# A helical minibinder against GrpE

A phenylalanine on a helical face of GrpE, the bacterial nucleotide exchange factor for DnaK, marked the site studied here. Leucines and isoleucines lay nearby, with charged residues along the edges. Every structure and binding outcome below was predicted by computer, and none was measured.

Target sequence: MKKDKIKNKEIVAELKGQLARALADYDNLRKRTEEERQALYKYSSQRIIARFLPLFDMFEAAQNHINDSGLAIAIKECRDLLKEEGVNEIQAGEGEQFDENTQDVVEVVEGGQKGKIKEVVLKGYKYSDGYIIRHAKVKVYGGLTEKQKDENIKKEEKNNG

Starting binder, 89 residues: GKPFDEEEFERVKEDIKNAETLEELVSALVEGLRIIDPSSNEPIKELVEALTELGGDFSDKTAFIRLVRLMGKMILFLLEKAKKEEEEE

A model of the two together, with the target as the first chain:
């Protein structure tokens, strides 16, 4: 009687332990599966947005020429949709300092103030968490060349002499 | 000739409005862009390839469909502008 009761108690404890392990394993698998699903969603959205942006650039360029009020509204709706998806334009503007983390140089223009943006050729976009979908493409000033620096030195020497 | 086919314009407009699948909508957008600017085919081809590669497993399908429908609106405005310029000449 007591020996049978003790043996049954040990069997029940063993089964409870196996059940607890199985439930923990199931919960860990569930969590991992959800994390993988969220990563796949983000990856898919990034690819689609990255391929959409060149077309959006074309529509914005067309609007700069035709200046149609209906097209302007549609473009704004598209910007609002991108914002709802957590996509924001990368900060880049004429006269601002070049930022290699968010921008790519497509041309270095001789003269000017070295490292300053001359022109934004293509808008860049990033997620709100900082992940970059597409770098902005900019033209930057390269500063004075060695020839231009030598000419300025000679000019200063002539004025002082 | 007729560089702007009004019958084709109305068909593309209806196809964009009535598209029930992503494939139908993208196909209509390709037709619309070909009318407006034939040189713009490459960017649309890249988008179509991305859509095809991802298949039907999008959990974000609703937002993406809204994006492509906004492209349709923009194409329709460009088509209307092109039609007005043709008539003025």
């Amino acid at each position: 009687m007591k020996k049978d009761k003790i043996k049954n108690k040990e069997i029940v404890a063993e089964l409870k332990g196996q059940l607890a392990r199985a439930l923990a394993d199931y919960d860990n698998l569930r969590k991992r599966t959800e994390e993988e699903r969220q990563a796949l969603y983000k990856y898919s959205s990034q690819r689609i947005i990255a391929r959409f942006l060149p077309l959006f650039d074309m529509f914005e360029a067309a609007q700069n020429h035709i200046n149609d009020s209906g097209l302007a509204i549609a473009i704004k709706e598209c910007r609002d949709l991108l914002k709802e998806e957590g996509v924001n334009e990368i900060q880049a503007g004429e006269g601002e300092q070049f930022d290699e983390n968010t921008q790519d140089v497509v041309e270095v223009v001789e003269g000017g103030q070295k490292g300053k943006i001359k022109e934004v050729v293509l808008k860049g976009y990033k997620y709100s968490d900082g992940y970059i979908i597409r770098h902005a493409k900019v033209k930057v000033y390269g500063g004075l060349t060695e020839k231009q620096k030598d000419e300025n030195i000679k000019k200063e020497e002539k004025n002082n002499g | 000739g007729k560089p702007f086919d009004e019958e084709e314009f109305e068909r593309v407009k209806e196809d964009i409005k009535n598209a029930e699948t992503l494939e139908e909508l993208v196909s209509a957008l390709v037709e619309g862009l070909r009318i407006i600017d034939p040189s713009s085919n490459e960017p649309i081809k890249e988008l179509v390839e991305a859509l095809t590669e991802l298949g039907g497993d999008f959990s974000d399908k609703t937002a993406f469909i809204r994006l492509v429908r906004l492209m349709g609106k923009m194409i329709l405005f460009l088509l209307e502008k092109a039609k007005k310029e043709e008539e003025e000449e």

That phenylalanine, target F59, met M71, M74, I75 and L78 on the binder's helix 4. On the same helix, R66 and K73 formed salt bridges with target E84 and E77. The binder's helix 3 ran along target I48, R51 and L55. Each step mutated the best design so far and was judged against it.

## The end of helix 4 and the middle of the interface

Step 1 was F77V, late in helix 4, where the binder's phenylalanine had rested against target G70 and L71. The mutation was predicted to boost binding and was kept. V77 touched D68 in a target loop instead. A smaller side chain may have suited this edge better than a rigid ring.

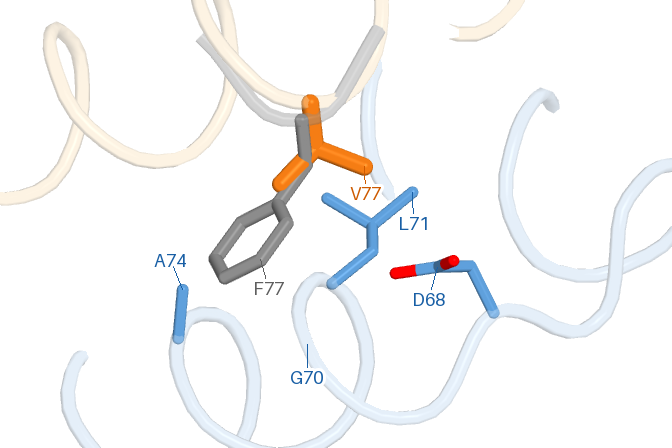
F77V beside target D68, G70, L71 and A74, with the old side chain gray, the new one orange and target residues blue. Here and below, any dashes link polar atoms that lie close in one sampled model; some don't hold up in repeat predictions, and the text doesn't count them.

Step 2, L47S, changed a helix 3 leucine that lay against target R51, F52 and L55. By the model, the variant was less likely to bind, and it was dropped. S47 reached only target L55. Binder P43 and E46 lost their contacts with target L55 and R51, while binder A50 shifted from target I48 to R51. Serine was probably too small and polar to seat the helix on this greasy patch.

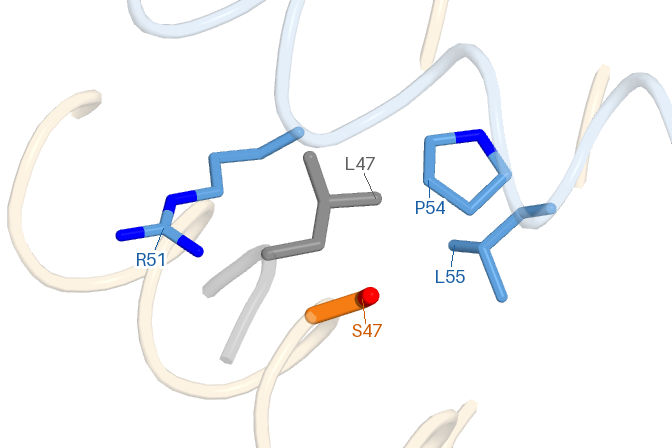
L47S near target R51, P54 and L55, with the old binder overlaid on the new pose.

Step 3 combined R66D and M74L. Binder R66 had touched target L81 and paired with E84, while binder M74 sat among target F59, L71, A74, I75 and C78. Predicted binding fell sharply, and neither mutation was retained. The model could not place this binder reliably. Aspartate may have repelled target E84, or branched leucine may have fitted poorly where flexible methionine had been, but the two effects could not be separated.

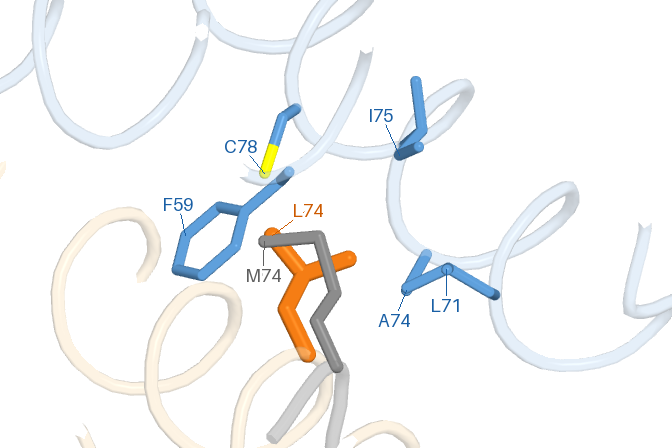
M74L among target F59, L71, A74, I75 and C78.

Step 4 paired D37I with K81R. The binder's loop residue D37 had touched target M58, and its K81 had lain against target I66 and formed a salt bridge with D68. Together the mutations were predicted to diminish binding, so both were discarded. I37 still met target M58 and R81 still met target I66, but the salt bridge was gone. Binder V77 gained target L71, while binder P43, L47 and F64 lost contacts. The missing charge pair was a plausible cause, although neither mutation was tested alone.

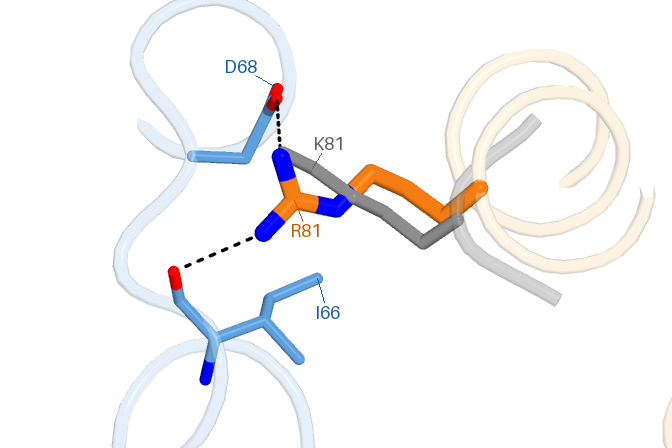
K81R next to target I66 and D68.

In step 5, L47K replaced the binder leucine that contacted target R51, F52 and L55. The model rated the variant far less likely to bind, and leucine stayed. No dependable pose emerged. Lysine would presumably have put a positive charge against hydrophobic residues and close to the like-charged target R51.

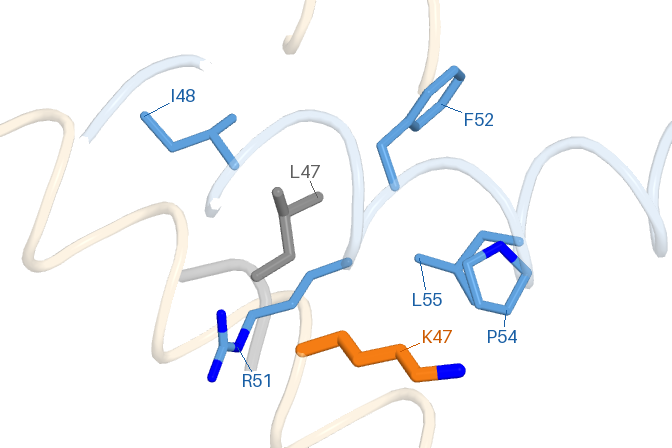
L47K superimposed on the earlier design's pose, with target I48, R51, F52, P54 and L55.

## The hydrophobic stretch from target I48 to F59

Step 6 introduced L51F and A63L. Binder L51 had touched target I48, and binder A63 had reached only target E85. This design was more likely to bind, by the model, and became the best design so far. L63 extended across target S45, I48, I49, L81 and E85, whereas F51 only grazed target I48, and binder A50 and F64 gave up some contacts. Leucine seemed to fill a hollow that alanine had left open, but the gain could be credited only to the pair.

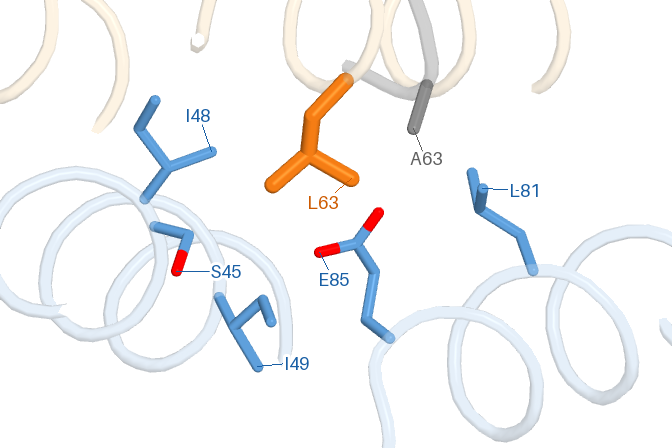
A63L among target S45, I48, I49, L81 and E85.

Step 7 was I75P, at a helix 4 residue that leaned on target F59. It was predicted to diminish binding greatly and was rejected. The binder's placement was too uncertain to read contacts from. Proline lacks the backbone amide hydrogen that a helix uses, so it probably distorted the segment facing target F59.

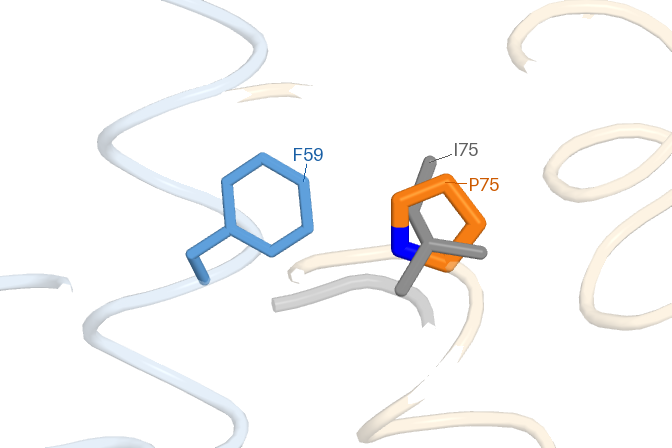
I75P superimposed on the earlier design's pose, with target F59.

Step 8 tried L47V, with the binder's leucine now touching target I48 and R51. The model made this variant less likely to bind, and it was set aside. V47 contacted target L55 instead. Hydrophobicity alone was apparently not enough here, as valine has a shorter reach than leucine and is less suited to a helix.

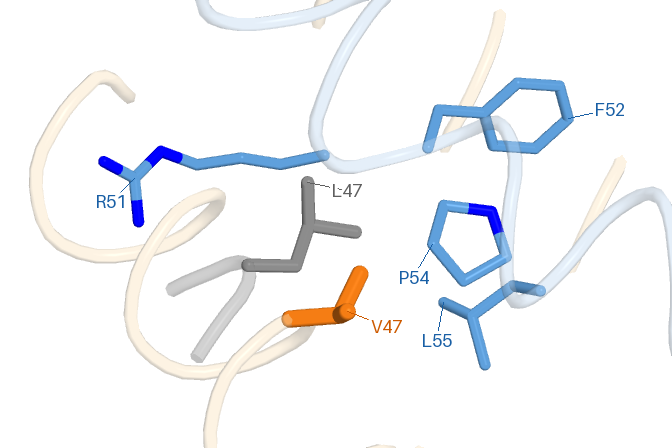
L47V near target R51, F52, P54 and L55, with the old binder overlaid on the new pose.

## The rims near target S44 and D68

Step 9, L54N, altered a helix 3 leucine that lay on target Y43 and S44. Predicted binding rose, and the mutation was carried forward. N54 merely brushed target R47, so the contacts did not explain the gain. A polar side chain may simply have suited a position near solvent.

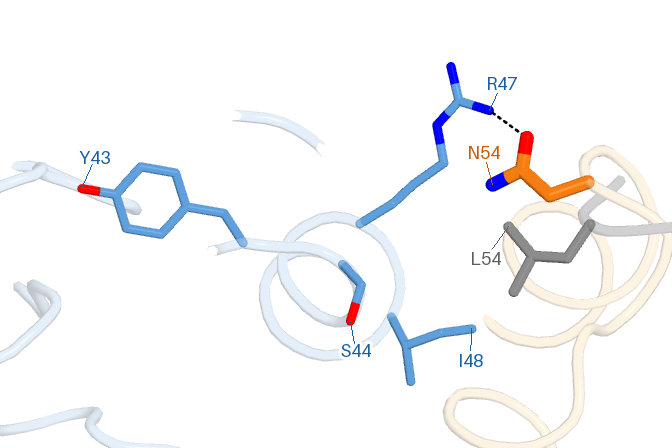
L54N beside target Y43, S44, R47 and I48.

Step 10 was V77I, where the binder's valine touched only target D68. The model judged the result more likely to bind, making it the best design so far. I77 kept target D68 and also reached G70 and L71, which the original phenylalanine had touched. Isoleucine seemed long enough to span the loop and the adjoining helix without the bulk of a ring.

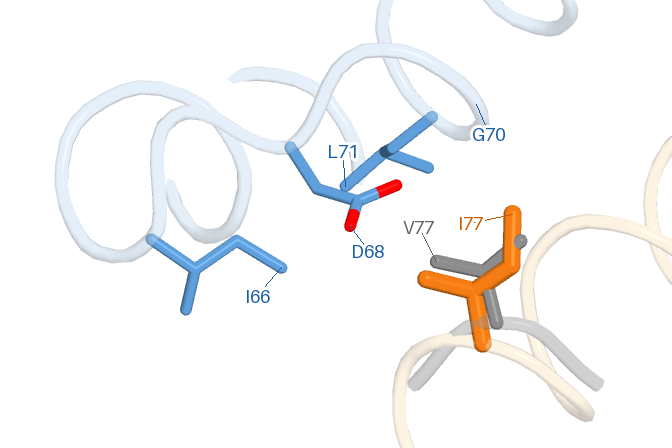
V77I beside target I66, D68, G70 and L71.

## Helix 3 against target L55

Step 11 applied L47K to the updated binder, whose leucine contacted target I48, R51 and F52. Once more the variant was far less likely to bind, by the model, and was abandoned. K47 touched only target L55. Binder P43 came away from target P54 and L55, and binder D37 from target M58, while binder I44 and F51 found new contacts. The helix had probably shifted to avoid burying the charge.

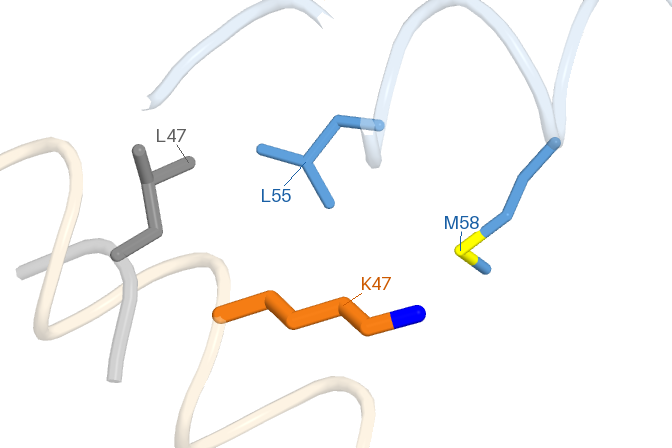
L47K near target L55 and M58, with the old binder overlaid on the new pose.

Step 12, I44V, shortened a binder side chain resting on target L55. The change was predicted to diminish binding and was not adopted. V44 still touched target L55, but the salt bridge between binder E46 and target R51 disappeared. The extra methyl group of isoleucine may have helped hold helix 3 in position for that pairing.

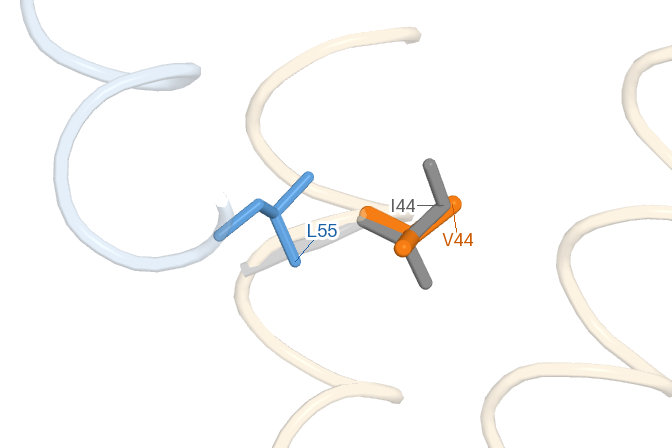
I44V against target L55.

## The two ends of helix 4

Step 13 brought F64W and K81H together. Binder F64 had no consistent target contact, while binder K81 touched target I66 and formed its salt bridge with D68. Modelled binding declined, and both mutations were dropped. W64 reached target I48. H81 kept target I66 and D68, but with a hydrogen bond in place of the salt bridge. Binder L33 gained target M58, while binder D37, P43 and I44 lost contacts. As in step 4, losing the charge pair may have mattered, though the accompanying mutation left this unproven.

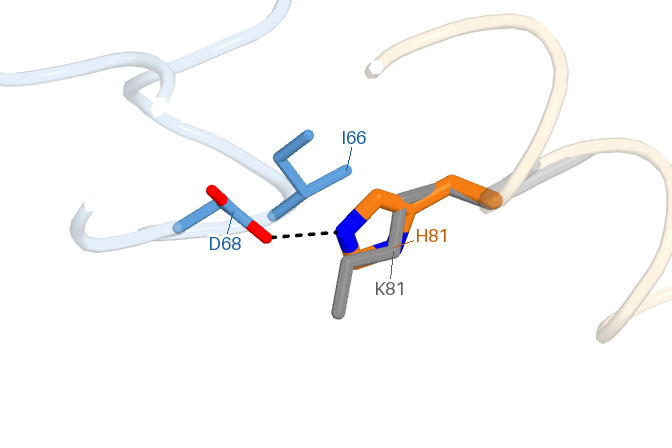
K81H next to target I66 and D68.

Step 14 was L63Y, at the binder leucine nestled among target S45, I48, I49, L81 and E85. The model predicted a large loss of binding, so leucine remained. Y63 held only target L81 and E85. Binder F51 and F64 picked up target I48, but binder E46 lost its salt bridge and binder D37 left target M58. The hollow appeared to accommodate leucine but not a long, flat ring with a polar tip.

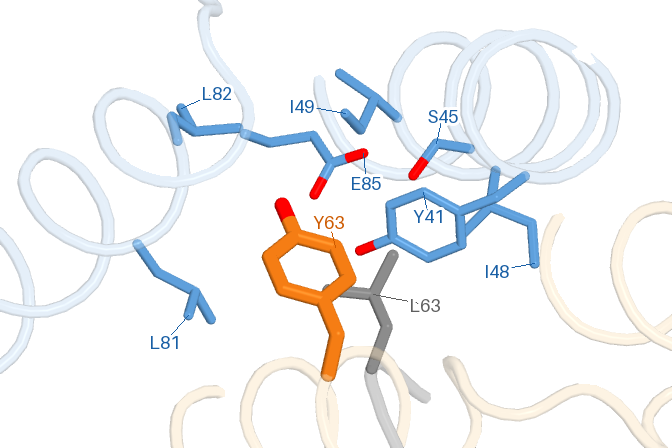
L63Y among target Y41, S45, I48, I49, L81, L82 and E85.

In step 15, D60N removed the charge from a binder residue touching target I48. Predicted binding was essentially unchanged, and aspartate was retained. N60 kept that contact and added a hydrogen bond to target S44, while binder F51 gained target I48. A hydrogen bond near solvent may have offered little over the bonds to water that it replaced.

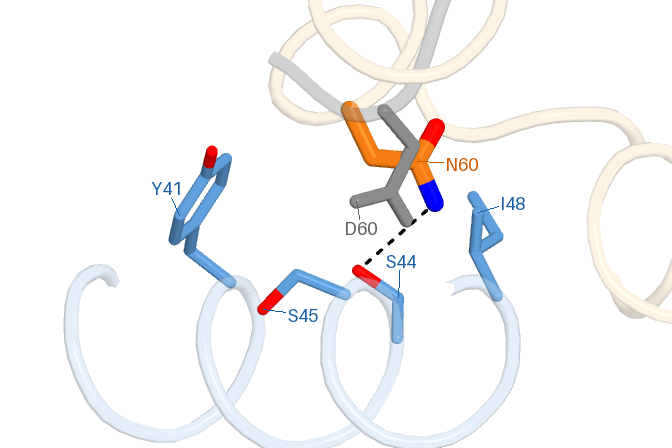
D60N beside target Y41, S44, S45 and I48.

## The flank around target P54 and M58

Step 16, L33Y, enlarged a helix 2 residue that only skimmed target L55, M58 and F59. By the model, the variant was about as likely to bind, and it was not taken forward. Y33 settled against target L55 and M58, but contacts along the binder's helix 3 were reshuffled, with P43 leaving target P54 and A50 moving from target I48 to R51. Gains and losses may have cancelled.

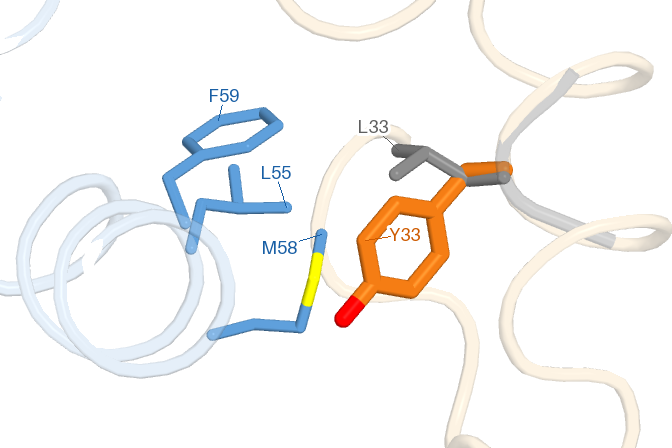
L33Y near target L55, M58 and F59.

Step 17 was P43Y, at the binder proline lying on target P54 and L55. It made no clear difference to predicted binding, so proline stayed. The tyrosine touched the same residues, while binder I44 lost target L55. The larger ring apparently found nothing more to hold.

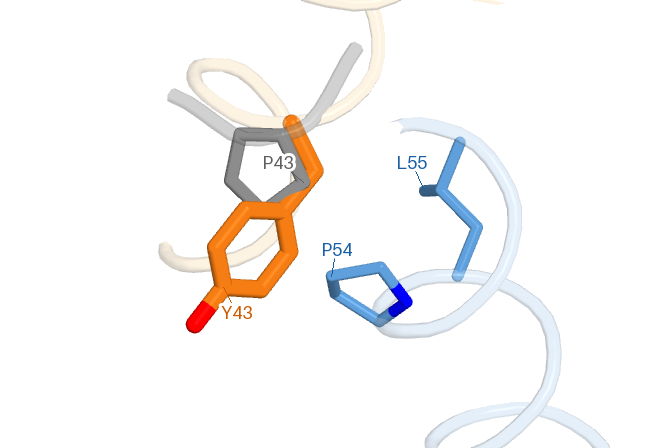
P43Y against target P54 and L55.

## The whole interface

The best design overall came from step 10 and carried L51F, L54N, A63L and F77I, the last by way of valine. By the model it was far more likely to bind than the starting design, and its interface was predicted with confidence.

Final binder: GKPFDEEEFERVKEDIKNAETLEELVSALVEGLRIIDPSSNEPIKELVEAFTENGGDFSDKTLFIRLVRLMGKMILILLEKAKKEEEEE

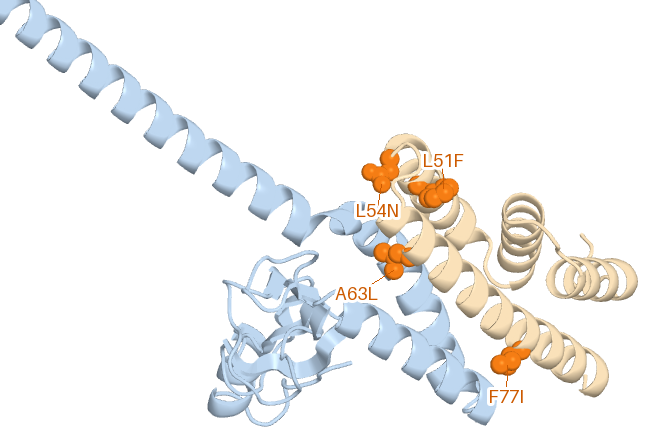
The final complex, with the target pale blue, the binder pale orange and side chains that differ from the start as orange spheres.

The predictions favored a hydrophobic face with closely fitted side chains. At binder position 47, against target I48, R51 and F52, leucine was preferred to serine, valine and especially lysine. At binder position 63, between target I48, I49 and L81, leucine arrived together with F51 and was strongly preferred to tyrosine. Isoleucine was favored at binder positions 44 and 77, and asparagine over leucine at 54. Binder L67, L70, M71, M74, I75 and L78 covered the surface around target F52 and F59, though most were never varied.

Around this core, the favored design kept salt bridges from binder E46, R66, K73 and K81 to target R51, E84, E77 and D68, respectively, although none was tested in isolation. Binder positions 33, 43 and 60 tolerated the substitutions tried. The predictions argued against a short or charged side chain at binder position 47, a bulky ring at 63, proline within helix 4 and, more tentatively, any change that gave up those salt bridges.